# Mutating an antibody Fv against a PilZ domain-containing protein

Target, from Gammaproteobacteria: MALSMGGNSIINVSIPNKNILYASYMPFVTDGGLFVRTNKKHNLGDEVFLLIDLIDEEEKIPVTGKVVWISPVNQGSRVQGVGIQFSPADSAKAKEKVLKYLAGLLEGNTQPTFTM

Starting Fv: VH: EVQLQQSGPELVQPGASVKISCKTSGYTFTDLPIHWVKQSHGKSLEWIGGIFLILDIISYKQSFKDKATLTVDKSSSTAYMELNSLTSEDSAVYYCATLILQYWGQGTLVTVSA VL: DILLTQSPAILSVSPGERVSFSCRASQSVEIFLHWFQQRINGSPRLLIEYAKKLASGIPSRFSGSGSGTDFTLTINSVESEDIADYYCQQIMTFTATFGSGTKLEIK

A model of the two together, with the target as the first chain:
Amino acid sequence: MALSMGGNSIINVSIPNKNILYASYMPFVTDGGLFVRTNKKHNLGDEVFLLIDLIDEEEKIPVTGKVVWISPVNQGSRVQGVGIQFSPADSAKAKEKVLKYLAGLLEGNTQPTFTM
Amino acid sequence: EVQLQQSGPELVQPGASVKISCKTSGYTFTDLPIHWVKQSHGKSLEWIGGIFLILDIISYKQSFKDKATLTVDKSSSTAYMELNSLTSEDSAVYYCATLILQYWGQGTLVTVSA
Amino acid sequence: DILLTQSPAILSVSPGERVSFSCRASQSVEIFLHWFQQRINGSPRLLIEYAKKLASGIPSRFSGSGSGTDFTLTINSVESEDIADYYCQQIMTFTATFGSGTKLEIK
């Protein structure tokens, strides 16, 4: 699915399971952050738009953020690893989705209902 | 099923090096970080370091930076830890594990003879 | 590095009693704290992930609570199979660390 986004960087991120999510999520970053790999070159401070395909969420999660970390370039690698700090405006929603799958907050906590 | 299978026990002399392997299966090797943990006599768990393959980061506890070297072989889905300049204080069980630590290897006993 | 302080070093209780294990972090780890059990001669086993979530296959008598710097593992009614060492671990940073552990003994 191609988006018509002239000139701006969109990073499509596929996180298919909990294990990849915890390896990618950076809780030590202010407002939270996500480490992603991308084919496009980025510099520190760049503003980016993430479209996150998260596990079994029905809709992709749009998150704005900025580049706060760039991994060293590996020999022979054409793919840059970047750490994206969530924007303050999107932080709460992004963290809620991340924690839903990492910590199971609100999932499966159904108390028995006694009716006689 | 995720499995982490470690190499067998090692009996080594002081000053030598040992290389412990951790072969993984049941998942895509580069998806999960591999951690190494030391458990010496007295049974405290001590984190040595980890390779965060998605991030291309290798991180060590400061006290192990000159003792341990972590590497991987992606083609065989195997992580390695090399311990150098062994002393009796390095005698311990060494574990590999994932970041969640839900999947642990069986441990590798290293004994450094006096 | 984040320091995890577990207390007490040894808990000695009778079967059926409630027991609580304490873990205190030197700085906030939010909810990024796990609890492990290690029986004699066994590999560590995950009990509680992310402070509160019971790991798969772990009996419901185990529970976790806390956030930030103060965390508690509780066994509601101790059983003989619970004799083990218990560790907390933070995963807030890449330099994940373990607490020193608490030994549970049954009288």

The target site comprised helical residues including Lys18, Ile20, Tyr22, Ala23, Lys95 and Leu102, strand residues Phe35, Arg37 and Trp69, and loop residues including Met26, Pro27, Phe28 and Arg78. Numbering ran sequentially along each chain, without an antibody scheme.

All structures and binding outcomes here were computed, not measured. Each candidate was made from, and compared with, the best design so far, called the reference.

## Candidate 1

With heavy-chain Asp56Thr and light-chain Glu49Gln and Phe94Leu, the complex was predicted to be less stable. The two acids had formed salt bridges with target Arg37 and Lys18, respectively, and Phe94 had packed against target Phe28. No reliable pose emerged, so losing the charge pairs was only a possible cause.

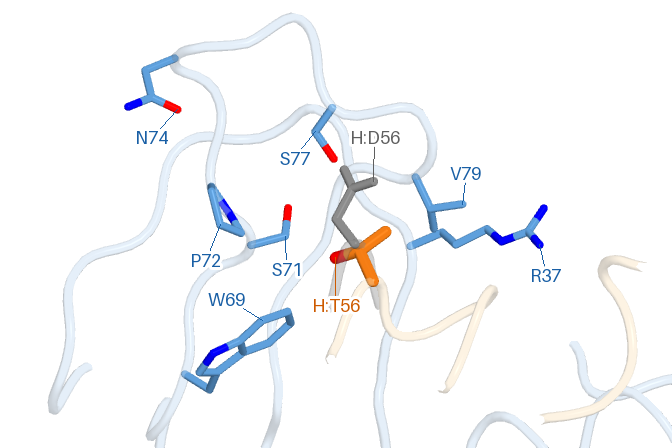
Heavy-chain Asp56Thr near target Arg37, Trp69 and Asn74, with the old side chain gray, the new one orange and target residues blue. Throughout, dashed lines are the polar contacts of just the one model drawn; the text goes by what most predictions agree on, which may be fewer bonds.

## Candidate 2

For heavy-chain Leu99Phe with light-chain Met92Thr, the predicted consequence was a loss in binding. Leu99 had grazed target Tyr22, and Met92 had rested on target Pro27 and Phe28. The pose became uncertain, perhaps through crowding at the first position or reduced packing at the second.

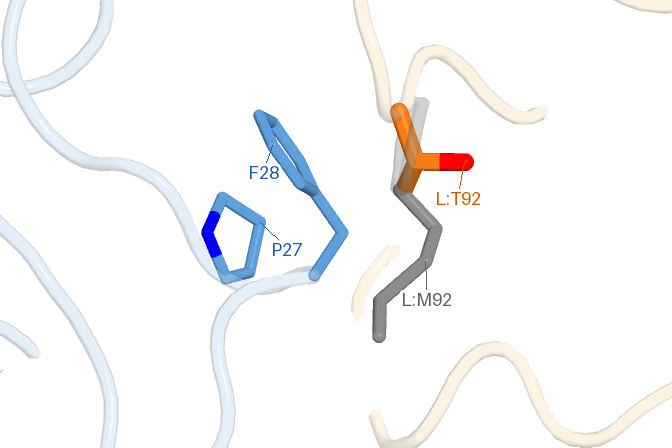
Light-chain Met92Thr, laid onto the reference pose, beside target Pro27 and Phe28.

## Candidate 3

Introducing heavy-chain Leu99Gly raised predicted affinity. A marginal contact with target Tyr22 became a backbone hydrogen bond, suggesting that removing the side chain let the tyrosine approach. This became the reference.

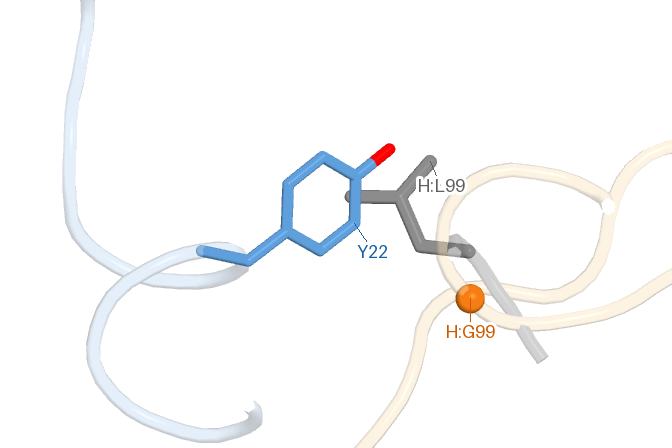
Heavy-chain Leu99Gly beside target Tyr22.

## Candidate 4

With heavy-chain Leu55Asp and light-chain Phe94Tyr, the modelled complex was about as stable as before. Asp55 still contacted target Phe35, and Tyr94 kept a ring against target Phe28. The heavy-chain Gly99 hydrogen bond disappeared at no evident net cost. The reference stayed.

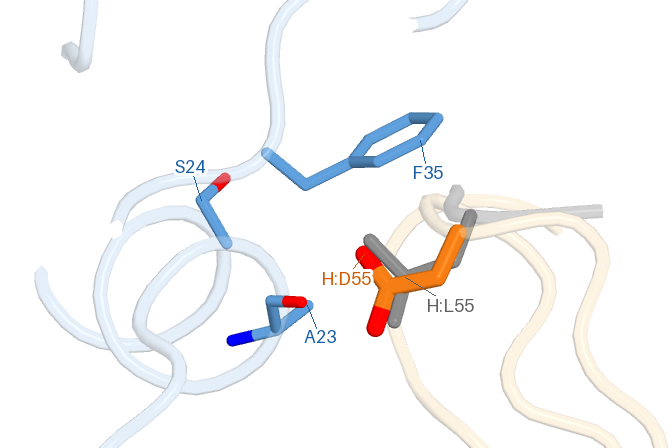
Heavy-chain Leu55Asp near target Ala23, Ser24 and Phe35.

## Candidate 5

Heavy-chain Asp56Ile with light-chain Tyr50Trp and Ile91Trp brought a large predicted loss. Tyr50 had packed against target Leu102 and Ala103, while the other two had made only glancing contacts. Two tryptophans may have been too bulky, but there was no dependable pose to check.

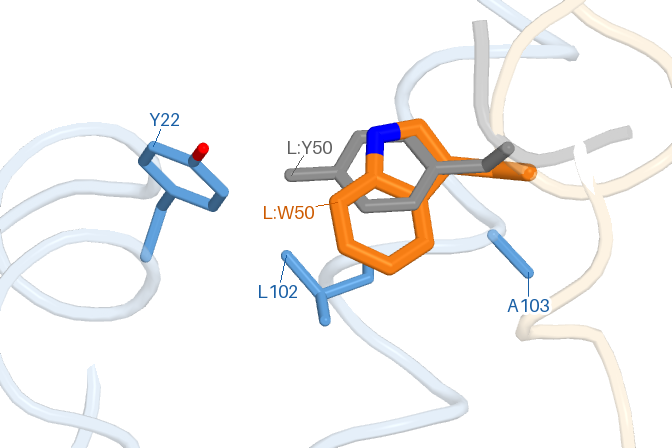
Light-chain Tyr50Trp near target Tyr22, Leu102 and Ala103.

## Candidate 6

Introducing light-chain Glu49Leu sharply lowered predicted affinity. This framework glutamate had paired with target Lys18, and without it the Fv could not be placed reliably. Leucine probably suited that charged neighborhood poorly.

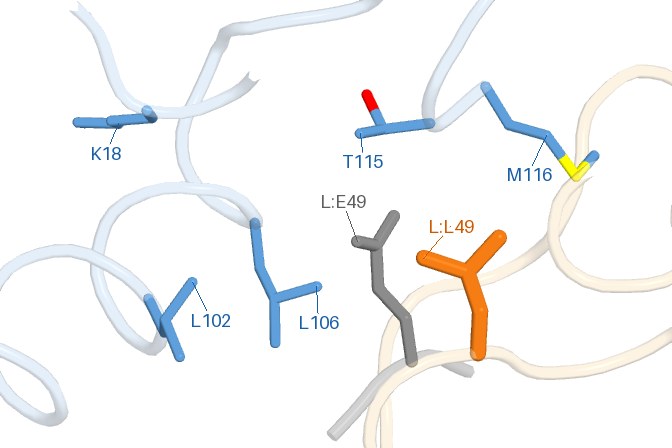
Light-chain Glu49Leu near target Lys18, Leu102 and Leu106.

## Candidate 7

With heavy-chain Asp56Gln and Ile57Leu and light-chain Phe32Pro, the complex was predicted to be far less stable. Ile57 had lain against target Trp69, and Phe32 had covered target Tyr25, Pro27 and Leu99. Losing that broad aromatic contact was a plausible cause, though the pose was unresolved and no mutation was isolated.

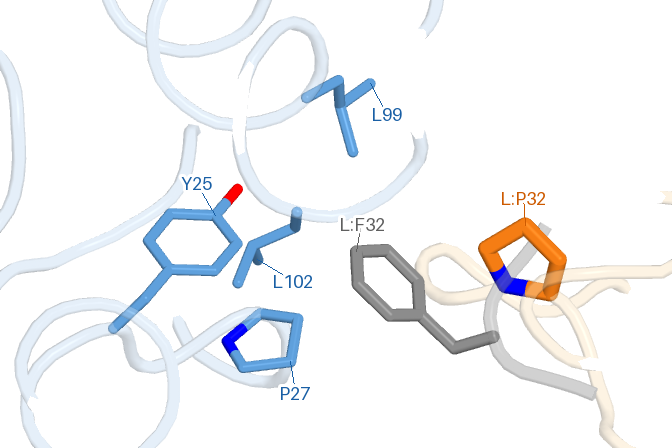
Light-chain Phe32Pro, laid onto the reference pose, near target Tyr25, Pro27 and Leu99.

## Candidate 8

For heavy-chain Leu55Arg with light-chain Phe32Tyr and Met92Lys, the computed result was a large loss. All three original residues had packed against target rings, including Phe35, Tyr25 and Pro27. Positive charges may have fitted badly there, particularly near target Arg37, but no trustworthy pose was obtained.

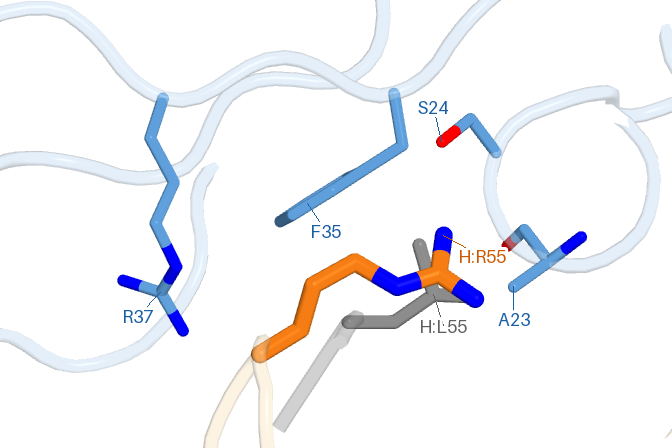
Heavy-chain Leu55Arg, laid onto the reference pose, near target Ser24, Phe35 and Arg37.

## Candidate 9

Introducing heavy-chain Leu55Met and light-chain Ile91Leu greatly raised predicted affinity. Met55 kept target Phe35 and also reached Ser24 and Met26, plausibly because its unbranched side chain extended farther. Leu91 only brushed target Tyr22, while light-chain Thr93 gained packing against target Phe28. Both mutations entered the reference.

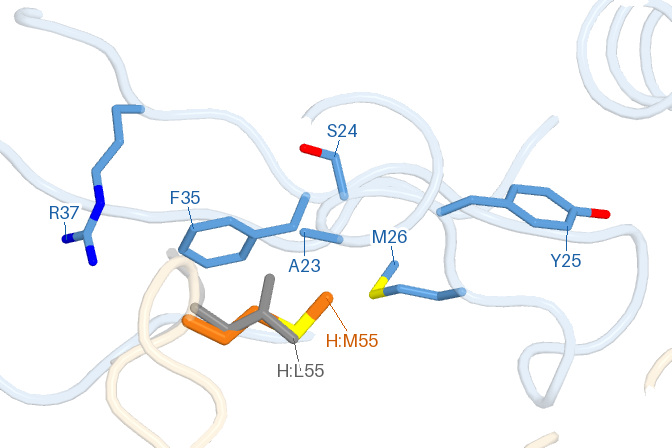
Heavy-chain Leu55Met near target Ser24, Met26 and Phe35.

## Candidate 10

With heavy-chain Phe52Asn and light-chain Met92Phe, the modelled complex was more stable. Phe52 had lacked a steady partner, whereas Asn52 hydrogen-bonded to the backbone of target Ala23. Phe92 covered target Phe28 as well as Pro27.

Heavy-chain Ile54 lost its packing against target Phe35, and light-chain Thr93 against target Phe28. The light-chain Glu49 salt bridge also vanished, so it was apparently dispensable here. Both mutations were carried forward.

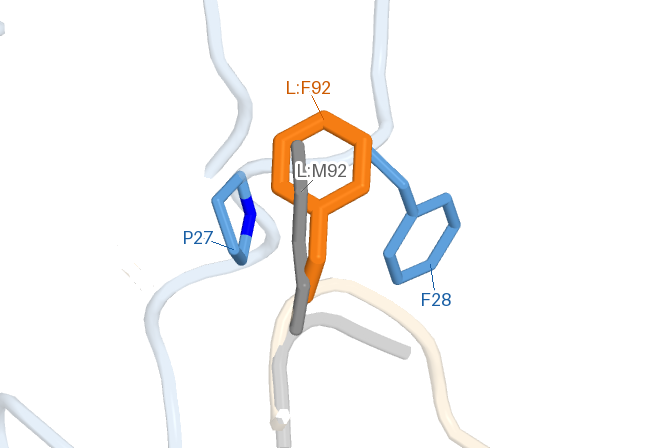
Light-chain Met92Phe beside target Pro27 and Phe28.

## Candidate 11

Heavy-chain Ile100Val with light-chain Glu30Tyr and Tyr50Leu produced a large predicted loss. The originals had, respectively, packed against target Tyr22, paired with target Lys95, and covered target Leu102 and Ala103. With three contacts altered and the pose uncertain, the cause could not be assigned.

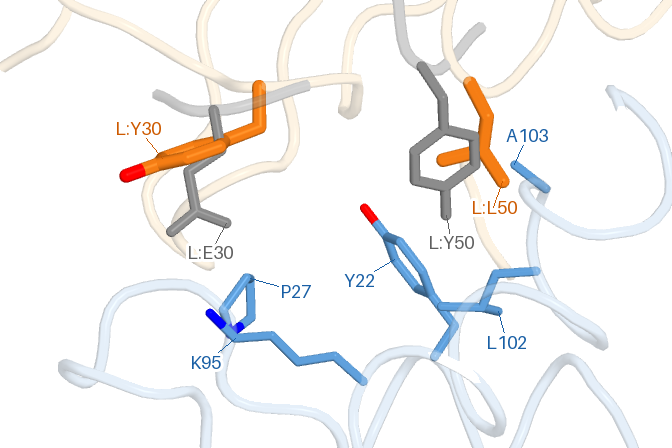
Light-chain Tyr50Leu and Glu30Tyr near target Lys95, Leu102 and Ala103.

## Candidate 12

Introducing heavy-chain Met55Leu lowered predicted affinity. Leucine retained target Phe35 but lost Ser24 and Met26. This isolated reversion supported methionine's reach as a contributor to the gain in candidate 9.

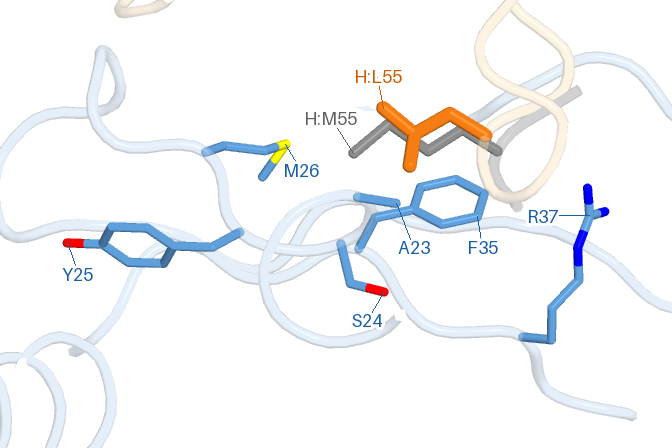
Heavy-chain Met55Leu near target Ser24, Met26 and Phe35.

## Candidate 13

With light-chain Glu30Lys and Phe92Tyr, the complex was predicted to be less stable. Both new residues hydrogen-bonded to the backbone of target Pro27, and Tyr92 preserved the ring packing. However, the salt bridge to target Lys95 became a meeting of like charges, which probably outweighed those additions.

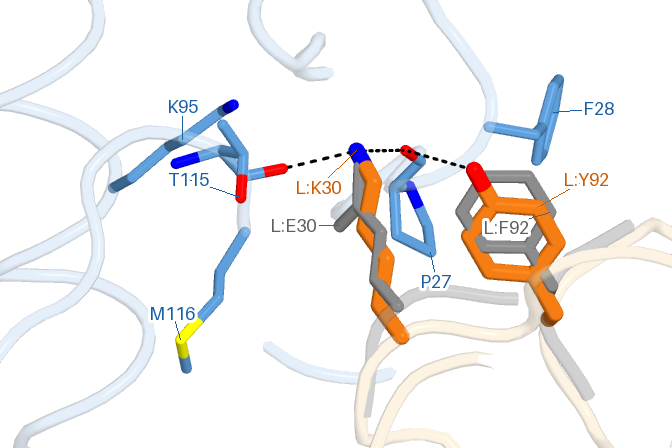
Light-chain Phe92Tyr and Glu30Lys near target Pro27, Phe28 and Lys95.

## Candidate 14

Heavy-chain Ile54Val made essentially no difference to predicted binding. Valine kept both the packing against target Ala23 and the backbone hydrogen bond to target Arg37, so isoleucine's extra carbon seemed unimportant. The reference retained Ile54.

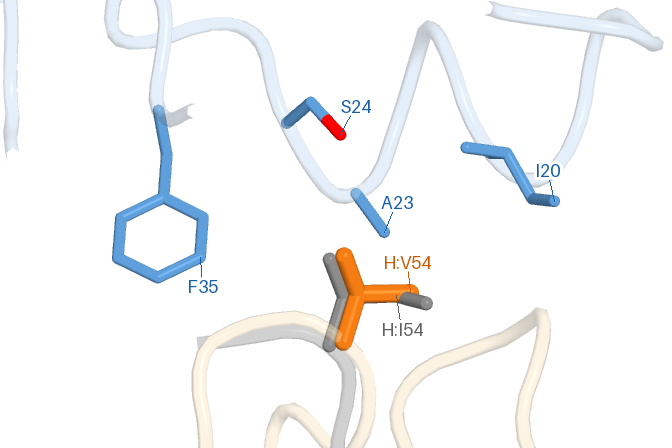
Heavy-chain Ile54Val near target Ile20, Ala23 and Phe35.

## Candidate 15

Introducing light-chain Tyr50Ser lowered predicted affinity. Serine still touched target Ala103 but traded packing against target Leu102 for a hydrogen bond to its backbone. Heavy-chain Pro33 also lost its packing against target Tyr22. The new bond apparently could not replace the ring's surface.

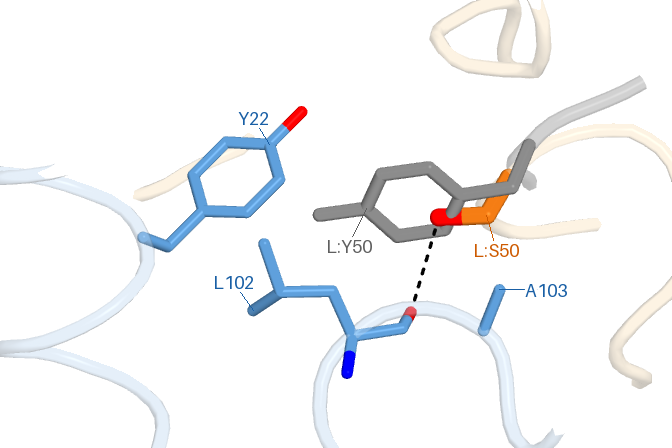
Light-chain Tyr50Ser near target Tyr22, Leu102 and Ala103.

## Candidate 16

With heavy-chain Ile57Phe and Ile100Thr, modelled stability was about unchanged. Phe57 only skimmed target Trp69, while Thr100 maintained packing against target Tyr22. Heavy-chain Gly99 regained its hydrogen bond and light-chain Lys53 contacted target Ala103, possibly compensating. Neither mutation was kept.

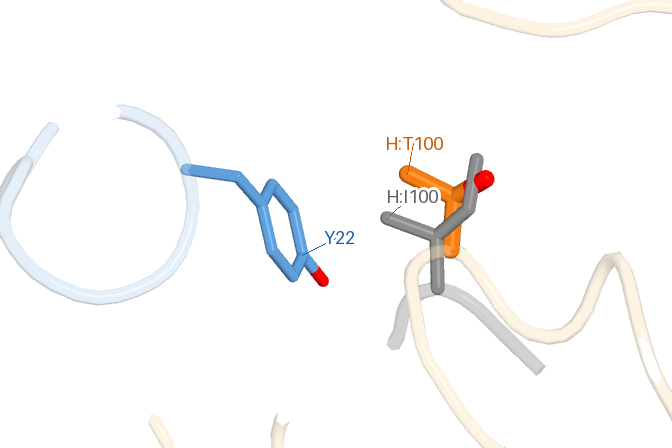
Heavy-chain Ile100Thr beside target Tyr22.

## Candidate 17

For heavy-chain Asn52Thr with light-chain Thr93Asn and Phe94Glu, the predicted consequence was a large loss. Thr52 lacked the hydrogen bond to target Ala23. Asn93 remained marginal, and Glu94 set a charge against target Phe28, probably unfavorably. Heavy-chain Asp56 lost its salt bridge to target Arg37. Recovery of the light-chain Glu49 salt bridge and heavy-chain Ile54 packing against target Phe35 did not make up the difference.

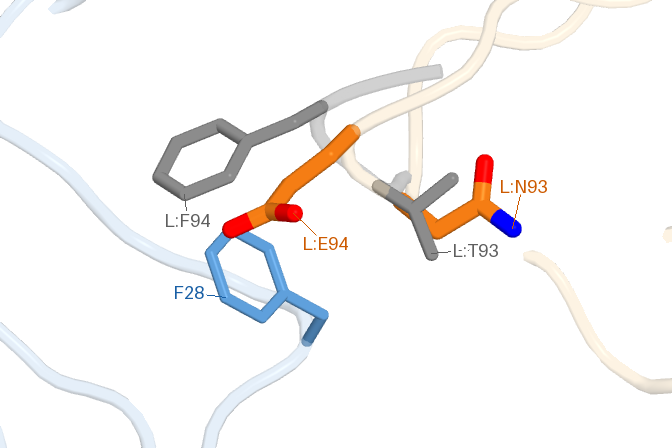
Light-chain Phe94Glu and Thr93Asn beside target Phe28.

## Candidate 18

Introducing light-chain Leu91Ser, Phe94Pro and Ala96Leu raised predicted affinity. Local contacts did not explain this: position 91 still grazed target Tyr22 and Pro27, Pro94 still packed against target Phe28, and position 96 had no stable partner.

The new contacts were on the heavy chain, where Pro33 met target Ala23, Met55 reached target Trp69, and Asp56 paired with target Arg78. A reshaped light-chain loop may have adjusted how the Fv sat. All three mutations were kept.

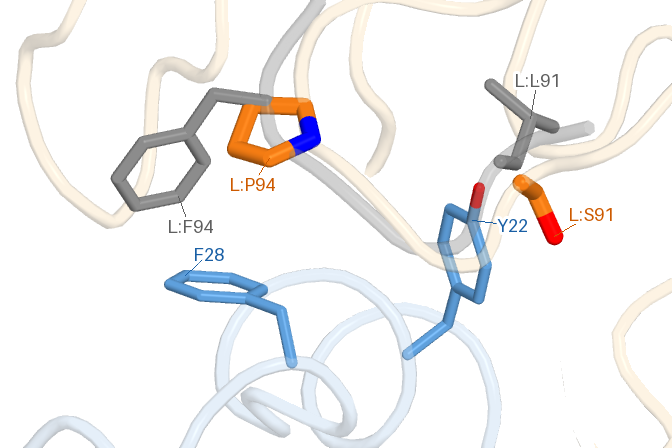
Light-chain Phe94Pro and Leu91Ser near target Tyr22 and Phe28.

## The resulting design

Candidate 18 was best overall, with a confidently modelled interface and far better predicted binding than the start. It carried heavy-chain Phe52Asn, Leu55Met and Leu99Gly, and light-chain Ile91Ser, Met92Phe, Phe94Pro and Ala96Leu.

Final Fv: VH: EVQLQQSGPELVQPGASVKISCKTSGYTFTDLPIHWVKQSHGKSLEWIGGINLIMDIISYKQSFKDKATLTVDKSSSTAYMELNSLTSEDSAVYYCATGILQYWGQGTLVTVSA VL: DILLTQSPAILSVSPGERVSFSCRASQSVEIFLHWFQQRINGSPRLLIEYAKKLASGIPSRFSGSGSGTDFTLTINSVESEDIADYYCQQSFTPTLTFGSGTKLEIK

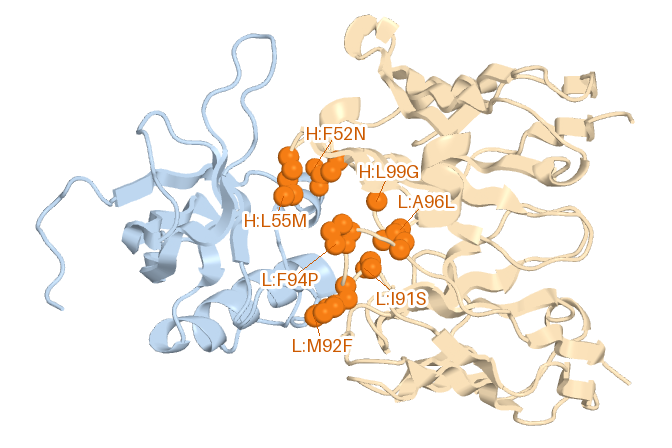
The whole final complex, with the target pale blue, the binder pale orange and side chains differing from the start as orange spheres.

## What the predictions favored

On the heavy chain, single mutations supported a long, flexible methionine at 55, against target Met26 and Phe35, and glycine at 99, near target Tyr22. The final interface also used Asn52 at the target Ala23 backbone, Asp56 with target Arg37 and Arg78, and aliphatic Ile57 and Ile100 against target Trp69 and Tyr22. Position 54 accepted either isoleucine or valine.

On the light chain, the predictions favored tyrosine at 50, over target Leu102 and Ala103, and glutamate over leucine at 49, although its salt bridge came and went. Evidence from combined mutations pointed to an acid at 30 facing target Lys95, phenylalanines at 32 and 92 around target Pro27, and an uncharged ring at 94 against target Phe28.

The changes to avoid, on these predictions, were positive charges near target Lys95 or Arg37, removal of the binder's interface acids, and trading broad packing for a lone hydrogen bond. Added bulk at heavy-chain 99 or light-chain 91 was also suspect, though it was only tried alongside other mutations.